Shaping a minibinder for bacterial cyclic pyranopterin monophosphate synthase

This site on cyclic pyranopterin monophosphate synthase poses a problem of mixed chemistry. A helix with exposed hydrophobic side chains lies beside a loop rich in charges and glycine, so a binder must cover a greasy surface while accommodating polar groups.

Target sequence: MGEFTHFNNSGRAKMVDVSEKSMTKREAVAQGRIYMAPETIAKVLEGQMKKGDVLSVAQVGGILGAKKTWDLIPMCHNIMISGLDIEFKVVEDKSYIEATCVAKTSGATGIEMEALTGVSVALLTIYDMCKAVDKKMNIGHISLLSKTGGKTDFFG

Starting binder, 89 residues: SEDSAADDENIGGGEAGENQRNQNKTLRALFRAFRLFISERKYKSAETTLNAIRNSIKLMRMQKVPIFKKFLARYERQKATLAERLRQQ

Modelled complex:
């Protein structure tokens, strides 16, 4: 009688044992927005924010944030991120900046939480850098656009 | 140390002083991130961080914030560090 299970008998949540999953190339794409006043967007584009170049600093912030995902999200494994890129699109006519994070790994676990965390921290960094000149910013529309390379691909 | 706020001791009050202290804090945080990425051999992220450091120093220079020269000197040293690590790769 030899049975193996990844769940305890109490029904409490248990991390999935990933040692039996195939090692594949995995990618996740997440996106989100920060809405701000048109004059704030103009200052971002003209480099007039006092704390430095907003988008360059936010890119670094998001990269750092994605690497810290396992510290922040209790059920996440510590994942070796093999590729991480954060890009921004300034949409002036709709008064938002859109962040997109692409995260890649070779491993047994999906990387969607790292992509979502990267976007979230990038947007929070923009918020922090602009809050002295804009008191009404709103972060929203944070979503997973795609993930690939696991058991089931997702496209949002 | 170069990560300390000792350089902030002579910054005046008011909005201009607060802005300069915040710029200095931003640059110190970026230099700490660079050191981390170098230690982890994440050279793409280190390069991205150097670009952010350069852009932030450029803003300080355009705003005529005198301490930019000290940060520029540090930037040049860290740029050389990355170049050496890439040659050894």
């Amino acid at each position: 009688m030899g049975e193996f299970t990844h769940f305890n008998n109490s029904g409490r949540a248990k991390m999935v044992d990933v040692s039996e999953k195939s090692m594949t190339k995995r990618e996740a794409v997440a996106q989100g927005r920060i809405y701000m006043a048109p004059e704030t967007i103009a200052k971002v584009l003209e480099g007039q924010m006092k704390k430095g170049d907003v988008l360059s600093v936010a890119q670094v912030g998001g990269i750092l944030g994605a690497k810290k995902t396992w510290d922040l999200i209790p059920m996440c494994h510590n994942i070796m991120i093999s590729g991480l890129d954060i890009e921004f699109k300034v949409v002036e006519d709709k008064s938002y900046i859109e962040a997109t994070c692409v995260a890649k790994t070779s491993g047994a676990t999906g990387i969607e939480m790292e992509a979502l965390t990267g976007v979230s921290v990038a947007l929070l960094t923009i918020y922090d850098m602009c809050k002295a000149v804009d008191k009404k910013m709103n972060i929203g529309h944070i979503s997973l656009l795609s993930k690939t390379g696991g058991k089931t691909d997702f496209f949002g | 140390s170069e990560d300390s706020a000792a350089d902030d001791e002579n910054i005046g009050g008011g909005e201009a002083g607060e802005n300069q202290r915040n710029q200095n804090k931003t640059l110190r945080a970026l230099f700490r991130a660079f050191r981390l990425f170098i230690s982890e051999r994440k050279y793409k992220s280190a390069e991205t961080t150097l670009n952010a450091i350069r852009n932030s120093i450029k803003l300080m220079r355009m705003q005529k914030v005198p301490i930019f020269k000290k940060f520029l000197a540090r930037y040049e040293r860290q740029k050389a560090t990355l170049a050496e690590r890439l040659r050894q790769q």

The binder engages through its second and third helices, which lie against the target helix from S56 to K67 and reach the target loop around G52 and D53. All structures and binding changes here come from computer prediction, with no laboratory measurement. Each mutant is made from, and compared with, the best design so far, called the reference.

1. Binder T26 in helix 2 touches target V57, and binder T49 in helix 3 touches target V60. Is T26→D together with T49→L likely to strengthen binding? Result: No, it is predicted to weaken it, and the reference stays. The mutant cannot be placed reliably on the target. A charge beside valine or crowding by leucine could be responsible, but the pair does not separate them.

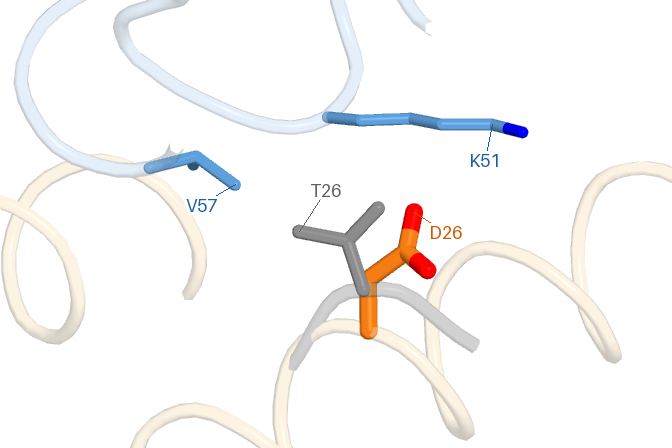
T26→D near target K51 and V57, with the old side chain gray, the new one orange and target residues blue. Only one of the repeated predictions is pictured each time, with dashes for its possible hydrogen bonds; the text goes by what most predictions agree on, which may be fewer bonds.

2. Binder N19 in helix 2 has no consistent partner, while K42, in a binder loop, grazes target K67, M80 and I81. Could N19→T with K42→R give a tighter hold? Result: Yes, the predicted hold is tighter, and both replacements enter the reference. T19 meets target K50, and R42 hydrogen-bonds to the target I81 backbone, though it lies against the like-charged target K67. Binder E15 gains a salt bridge to target K50, and binder Q63 a hydrogen bond to the target G47 backbone, while binder N55 loses its bond to target S56. Neither replacement can take sole credit.

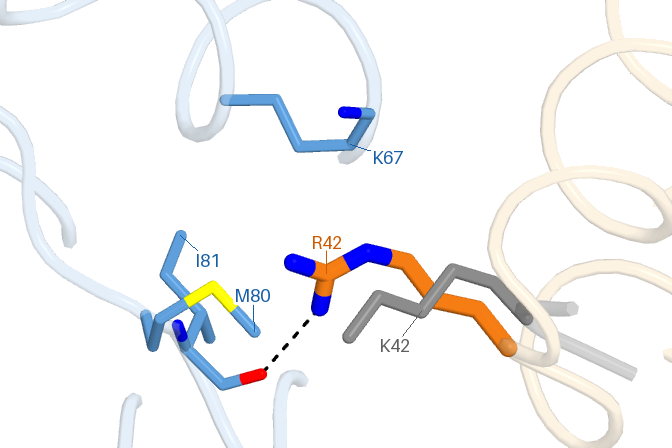
K42→R beside target K67, M80 and I81.

3. Binder Q23 in helix 2 rests against target K50 and K51. Would Q23→F compromise the hold? Result: Unlikely; the hold is expected to tighten, and F23 is carried forward. The ring keeps both lysine contacts and adds target G52. A flat aromatic face plausibly suits the lysines' hydrocarbon stems and the backbone that glycine leaves exposed.

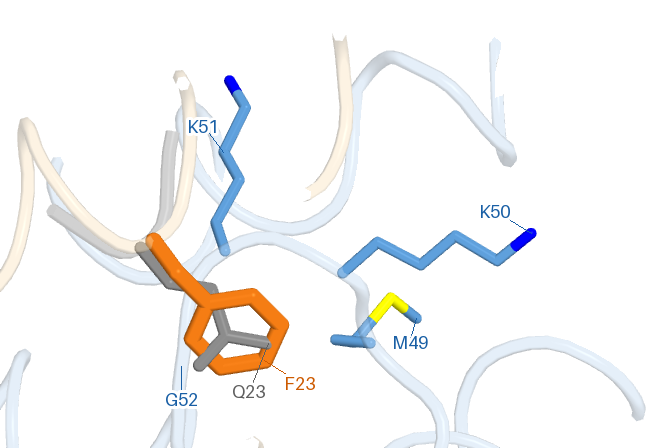
Q23→F with target M49, K50, K51 and G52.

4. Binder E15 in helix 2 forms a salt bridge with target K50. Is E15→W affinity-enhancing, affinity-reducing or affinity-neutral? Result: Strongly affinity-reducing in the prediction, so E15 stays. No dependable bound arrangement emerges. Tryptophan is bulky and uncharged, which suggests that the lost charge pairing, the added size or both are costly.

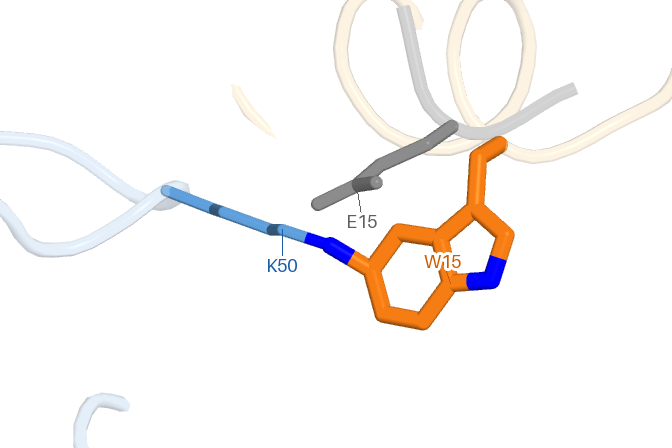
E15→W next to target K50.

5. In helix 2, binder F23 covers target K50, K51 and G52, and binder L36 only brushes target L64 and K67. Is the mutant with F23→L and L36→Y worse at binding than the reference? Result: Yes, it is predicted to be far worse, and neither is kept. Its position on the target is uncertain. Losing the ring at 23 may matter, although this mutant alone cannot distinguish that from added bulk at 36.

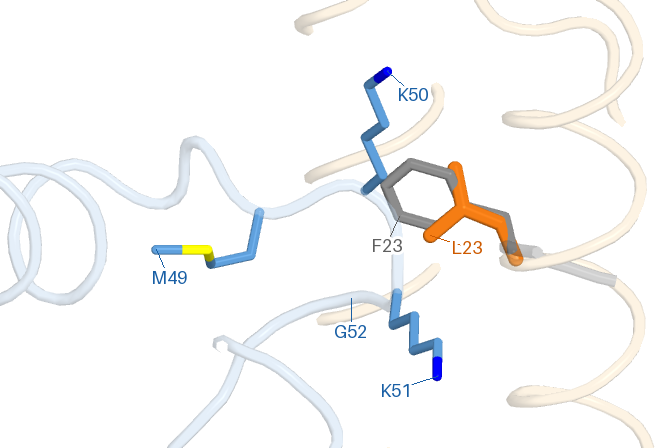
F23→L among target M49, K50, K51 and G52.

6. Binder T48 in helix 3 sits against target Q59 and I63. Is T48→S likely to strengthen binding? Result: No, modelled binding weakens greatly, and T48 remains. The prediction settles on no trustworthy complex. Serine keeps the hydroxyl but lacks threonine's methyl group, so that small piece of nonpolar packing may be important.

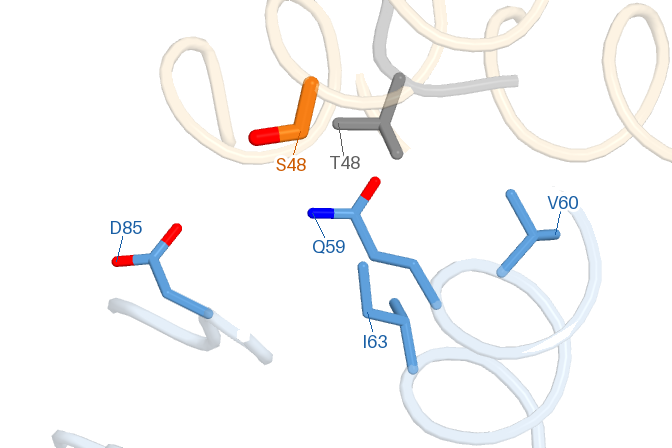
T48→S facing target Q59, V60, I63 and D85.

7. The binder's own S56, in helix 3, scarcely reaches target G52, D53 and V57. Could S56→N give a tighter hold? Result: Yes, a much tighter predicted hold, and this mutant becomes the reference. N56 lies against target D53 and hydrogen-bonds to its backbone. The longer amide side chain probably spans a gap that serine cannot.

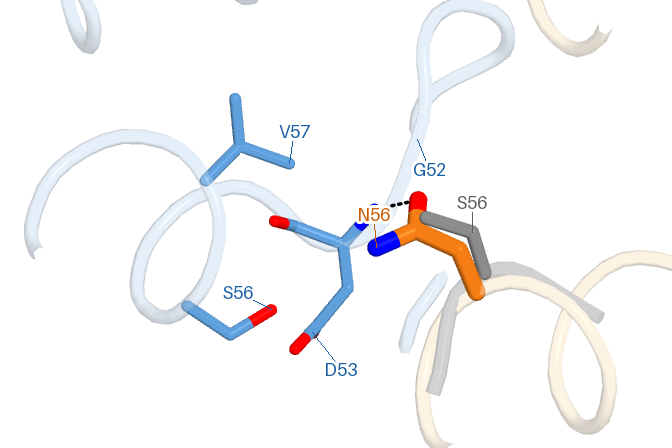
Binder S56→N with target G52, D53, S56 and V57.

8. In helix 3, binder S45 skims target I63, while binder N55 touches and hydrogen-bonds to target D53. Would S45→V with N55→L compromise the hold? Result: Yes, severely, according to the prediction, and both are dropped. The mutant has no reliable placement. Leucine may sit poorly beside a carboxylate, or valine may crowd position 45; the effects cannot be told apart.

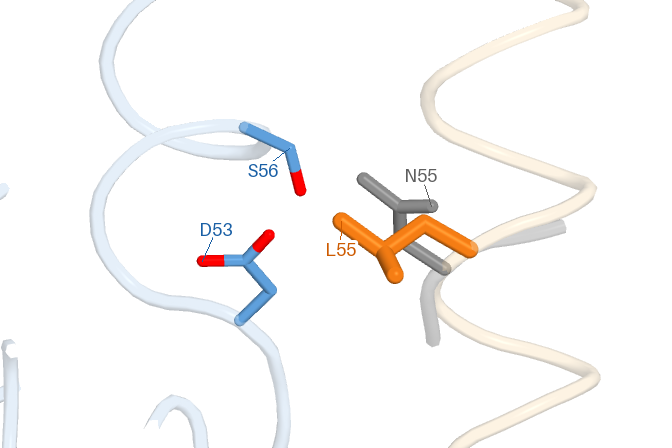
N55→L beside target D53 and S56.

9. Binder F23 lies over target K50, K51 and G52. Does F23→L on its own enhance affinity, reduce it or leave it unchanged? Result: It sharply reduces computed affinity, so F23 stays. Leucine retains both lysines but misses target G52, and binder N55 and Q63 lose hydrogen bonds to the target loop. Glutamine also falls short of that glycine, supporting the inference that the ring's reach and flatness matter. This replacement could suffice to explain mutant 5, leaving the effect of L36→Y unknown.

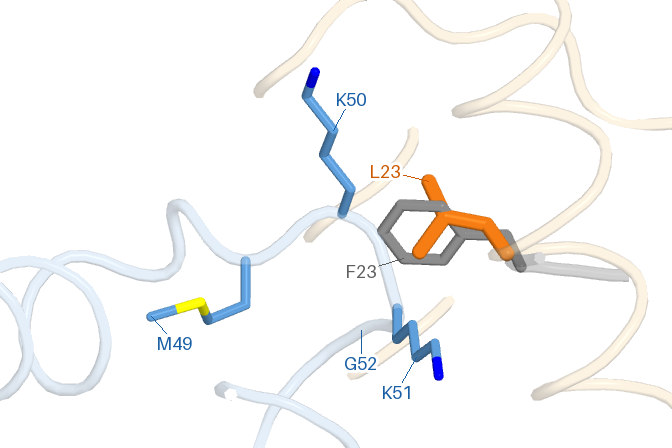
F23→L alongside target M49, K50, K51 and G52.

10. Binder T49 contacts target V60. Is the T49→V mutant worse at binding than the reference? Result: Yes, predicted binding is worse, and T49 is retained. Valine still meets target V60, but other contacts shift: binder T26 leaves target V57 and binder N55 loses its hydrogen bond to target D53, despite gains at binder T48 and N56. Since valine and threonine are similar in shape, the hydroxyl may help set how the helices sit.

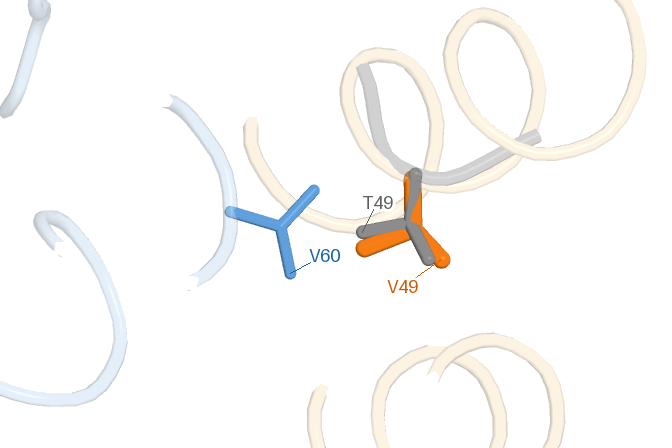
T49→V opposite target V60.

11. In the current reference, binder T48 leans on target Q59. Is T48→W likely to strengthen binding? Result: No, it is expected to weaken it greatly, and the reference is unchanged. Tryptophan reaches target Q59, I63 and D85, while binder T26 loses target V57. The large ring may nudge the binder out of register. With serine also faring badly, this position seems to need a closely matched size.

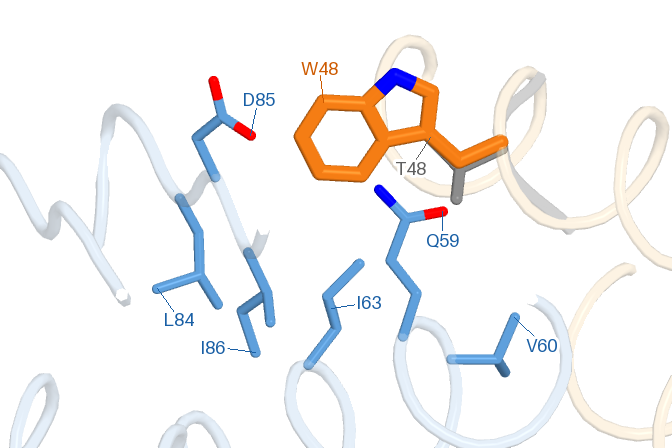
T48→W with target Q59, V60, I63, L84, D85 and I86.

12. Binder A52 in helix 3 nestles against target S56. Could A52→I give a tighter hold? Result: No, the modelled hold is far looser, and A52 stays. No convincing complex is predicted. The binder and target helices probably approach too closely here to admit a larger, branched side chain.

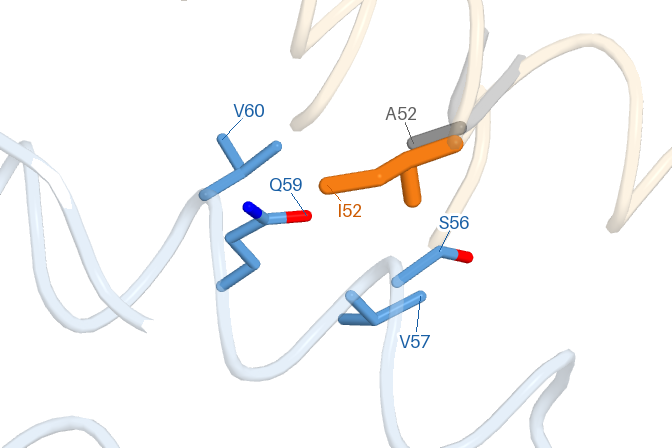
A52→I laid onto the reference's pose, with target S56, V57, Q59 and V60.

13. Binder loop residue R42 hydrogen-bonds to the backbone of target I81 and sits near target K67. Would R42→D compromise the hold? Result: Unlikely; the predicted hold tightens, and D42 joins the reference. Aspartate gives up the backbone bond and forms a salt bridge with target K67. Turning repulsion into attraction apparently outweighs that loss, a reminder that one member of a successful pair of replacements may still be improvable.

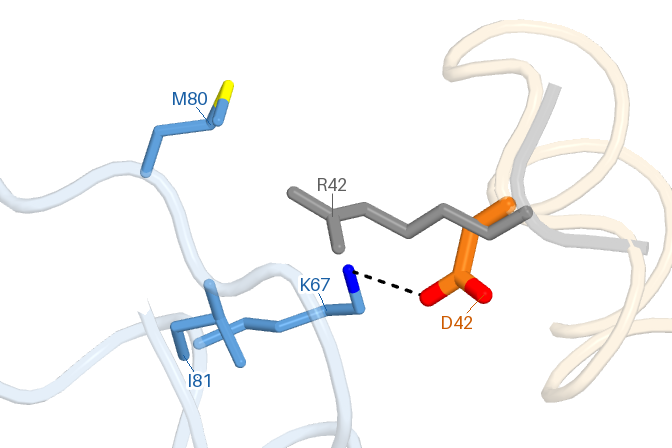
R42→D near target K67, M80 and I81.

14. Binder N55 now rests on target D53 without a hydrogen bond. Is N55→K affinity-enhancing, affinity-reducing or affinity-neutral? Result: About neutral for predicted affinity, so the reference keeps N55. Lysine makes only glancing contact with target D53 and S56, and no salt bridge appears. An opposite charge nearby does not guarantee pairing, perhaps because this flexible side chain can stay in water.

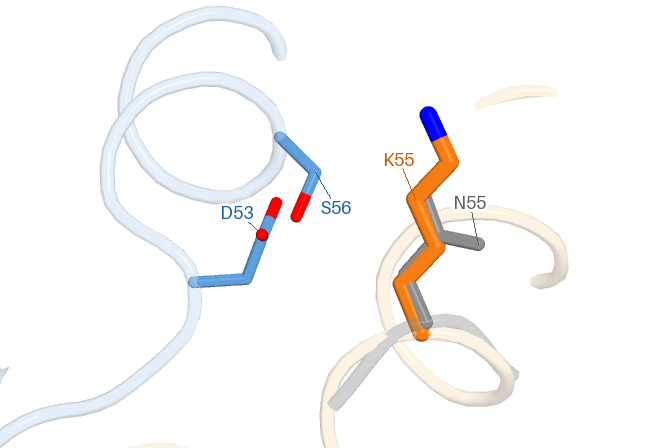
N55→K next to target D53 and S56.

15. Binder F37 in helix 2 presses against target I63, L64 and K67. Is the F37→Y mutant worse at binding than the reference? Result: Yes, it is computed to be worse, and F37 remains. Tyrosine touches the same residues, so the contacts do not explain the difference. One possibility is the cost of bringing a hydroxyl into a largely nonpolar patch.

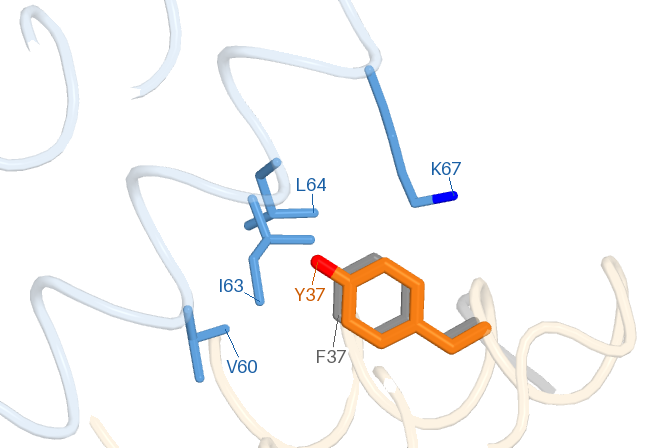
F37→Y against target V60, I63, L64 and K67.

16. Binder L59 in helix 3 contacts target G47, G52 and D53. Is L59→S likely to strengthen binding? Result: No, it is predicted to be roughly neutral, and L59 is kept. Serine hydrogen-bonds to the target G47 backbone, while binder N56 picks up target G52 and binder Q63 picks up target Q48. These gains may offset the lost leucine packing.

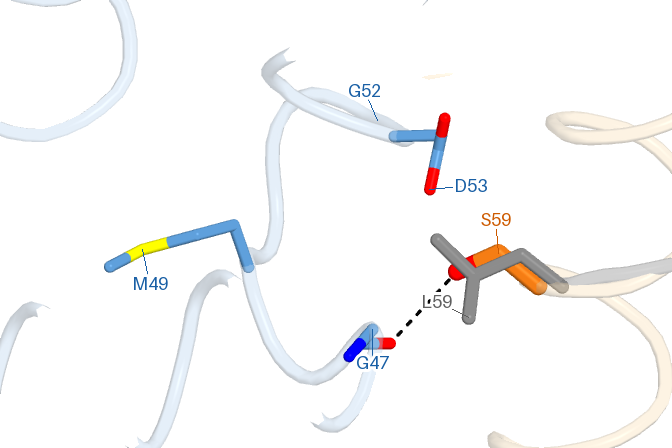
L59→S with target G47, M49, G52 and D53.

The best design overall is mutant 13, which is predicted to bind far better than the start and has a confidently modelled interface. It carries N19→T, Q23→F, K42→D (by way of arginine) and S56→N.

Final binder: SEDSAADDENIGGGEAGETQRNFNKTLRALFRAFRLFISERDYKSAETTLNAIRNNIKLMRMQKVPIFKKFLARYERQKATLAERLRQQ

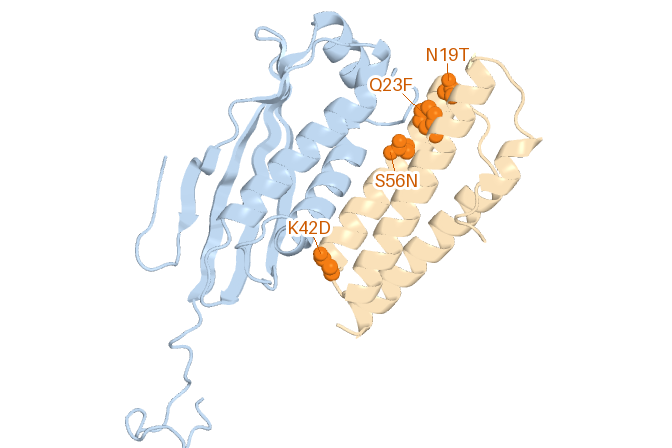
The whole final complex, with the target pale blue, the binder pale orange and side chains that differ from the start as orange spheres.

Along the target helix, the predictions favor a close, mostly nonpolar fit. Binder L30, A33 and F37 cover target V60, I63 and L64, with phenylalanine preferred to tyrosine at 37; positions 30 and 33 are untested. Helix 3 does best with threonine at 48 and 49 and a small alanine at 52.

At the target loop, the predictions favor an aromatic ring at binder 23 that reaches target G52, and an amide at binder 56 that bonds to the target D53 backbone. Acidic residues suit the lysines at either end of the site: binder E15 pairs with target K50, and binder E40 and D42 pair with target K67. Binder positions 55 and 59 allow some freedom, accepting lysine and serine respectively.

The predictions argue against added bulk at binder 48 or 52, trimming 48 to serine, exchanging the hydroxyl at 49 for a methyl, removing the ring at 23, replacing the acid at 15 with tryptophan, and leaving a positive charge at 42.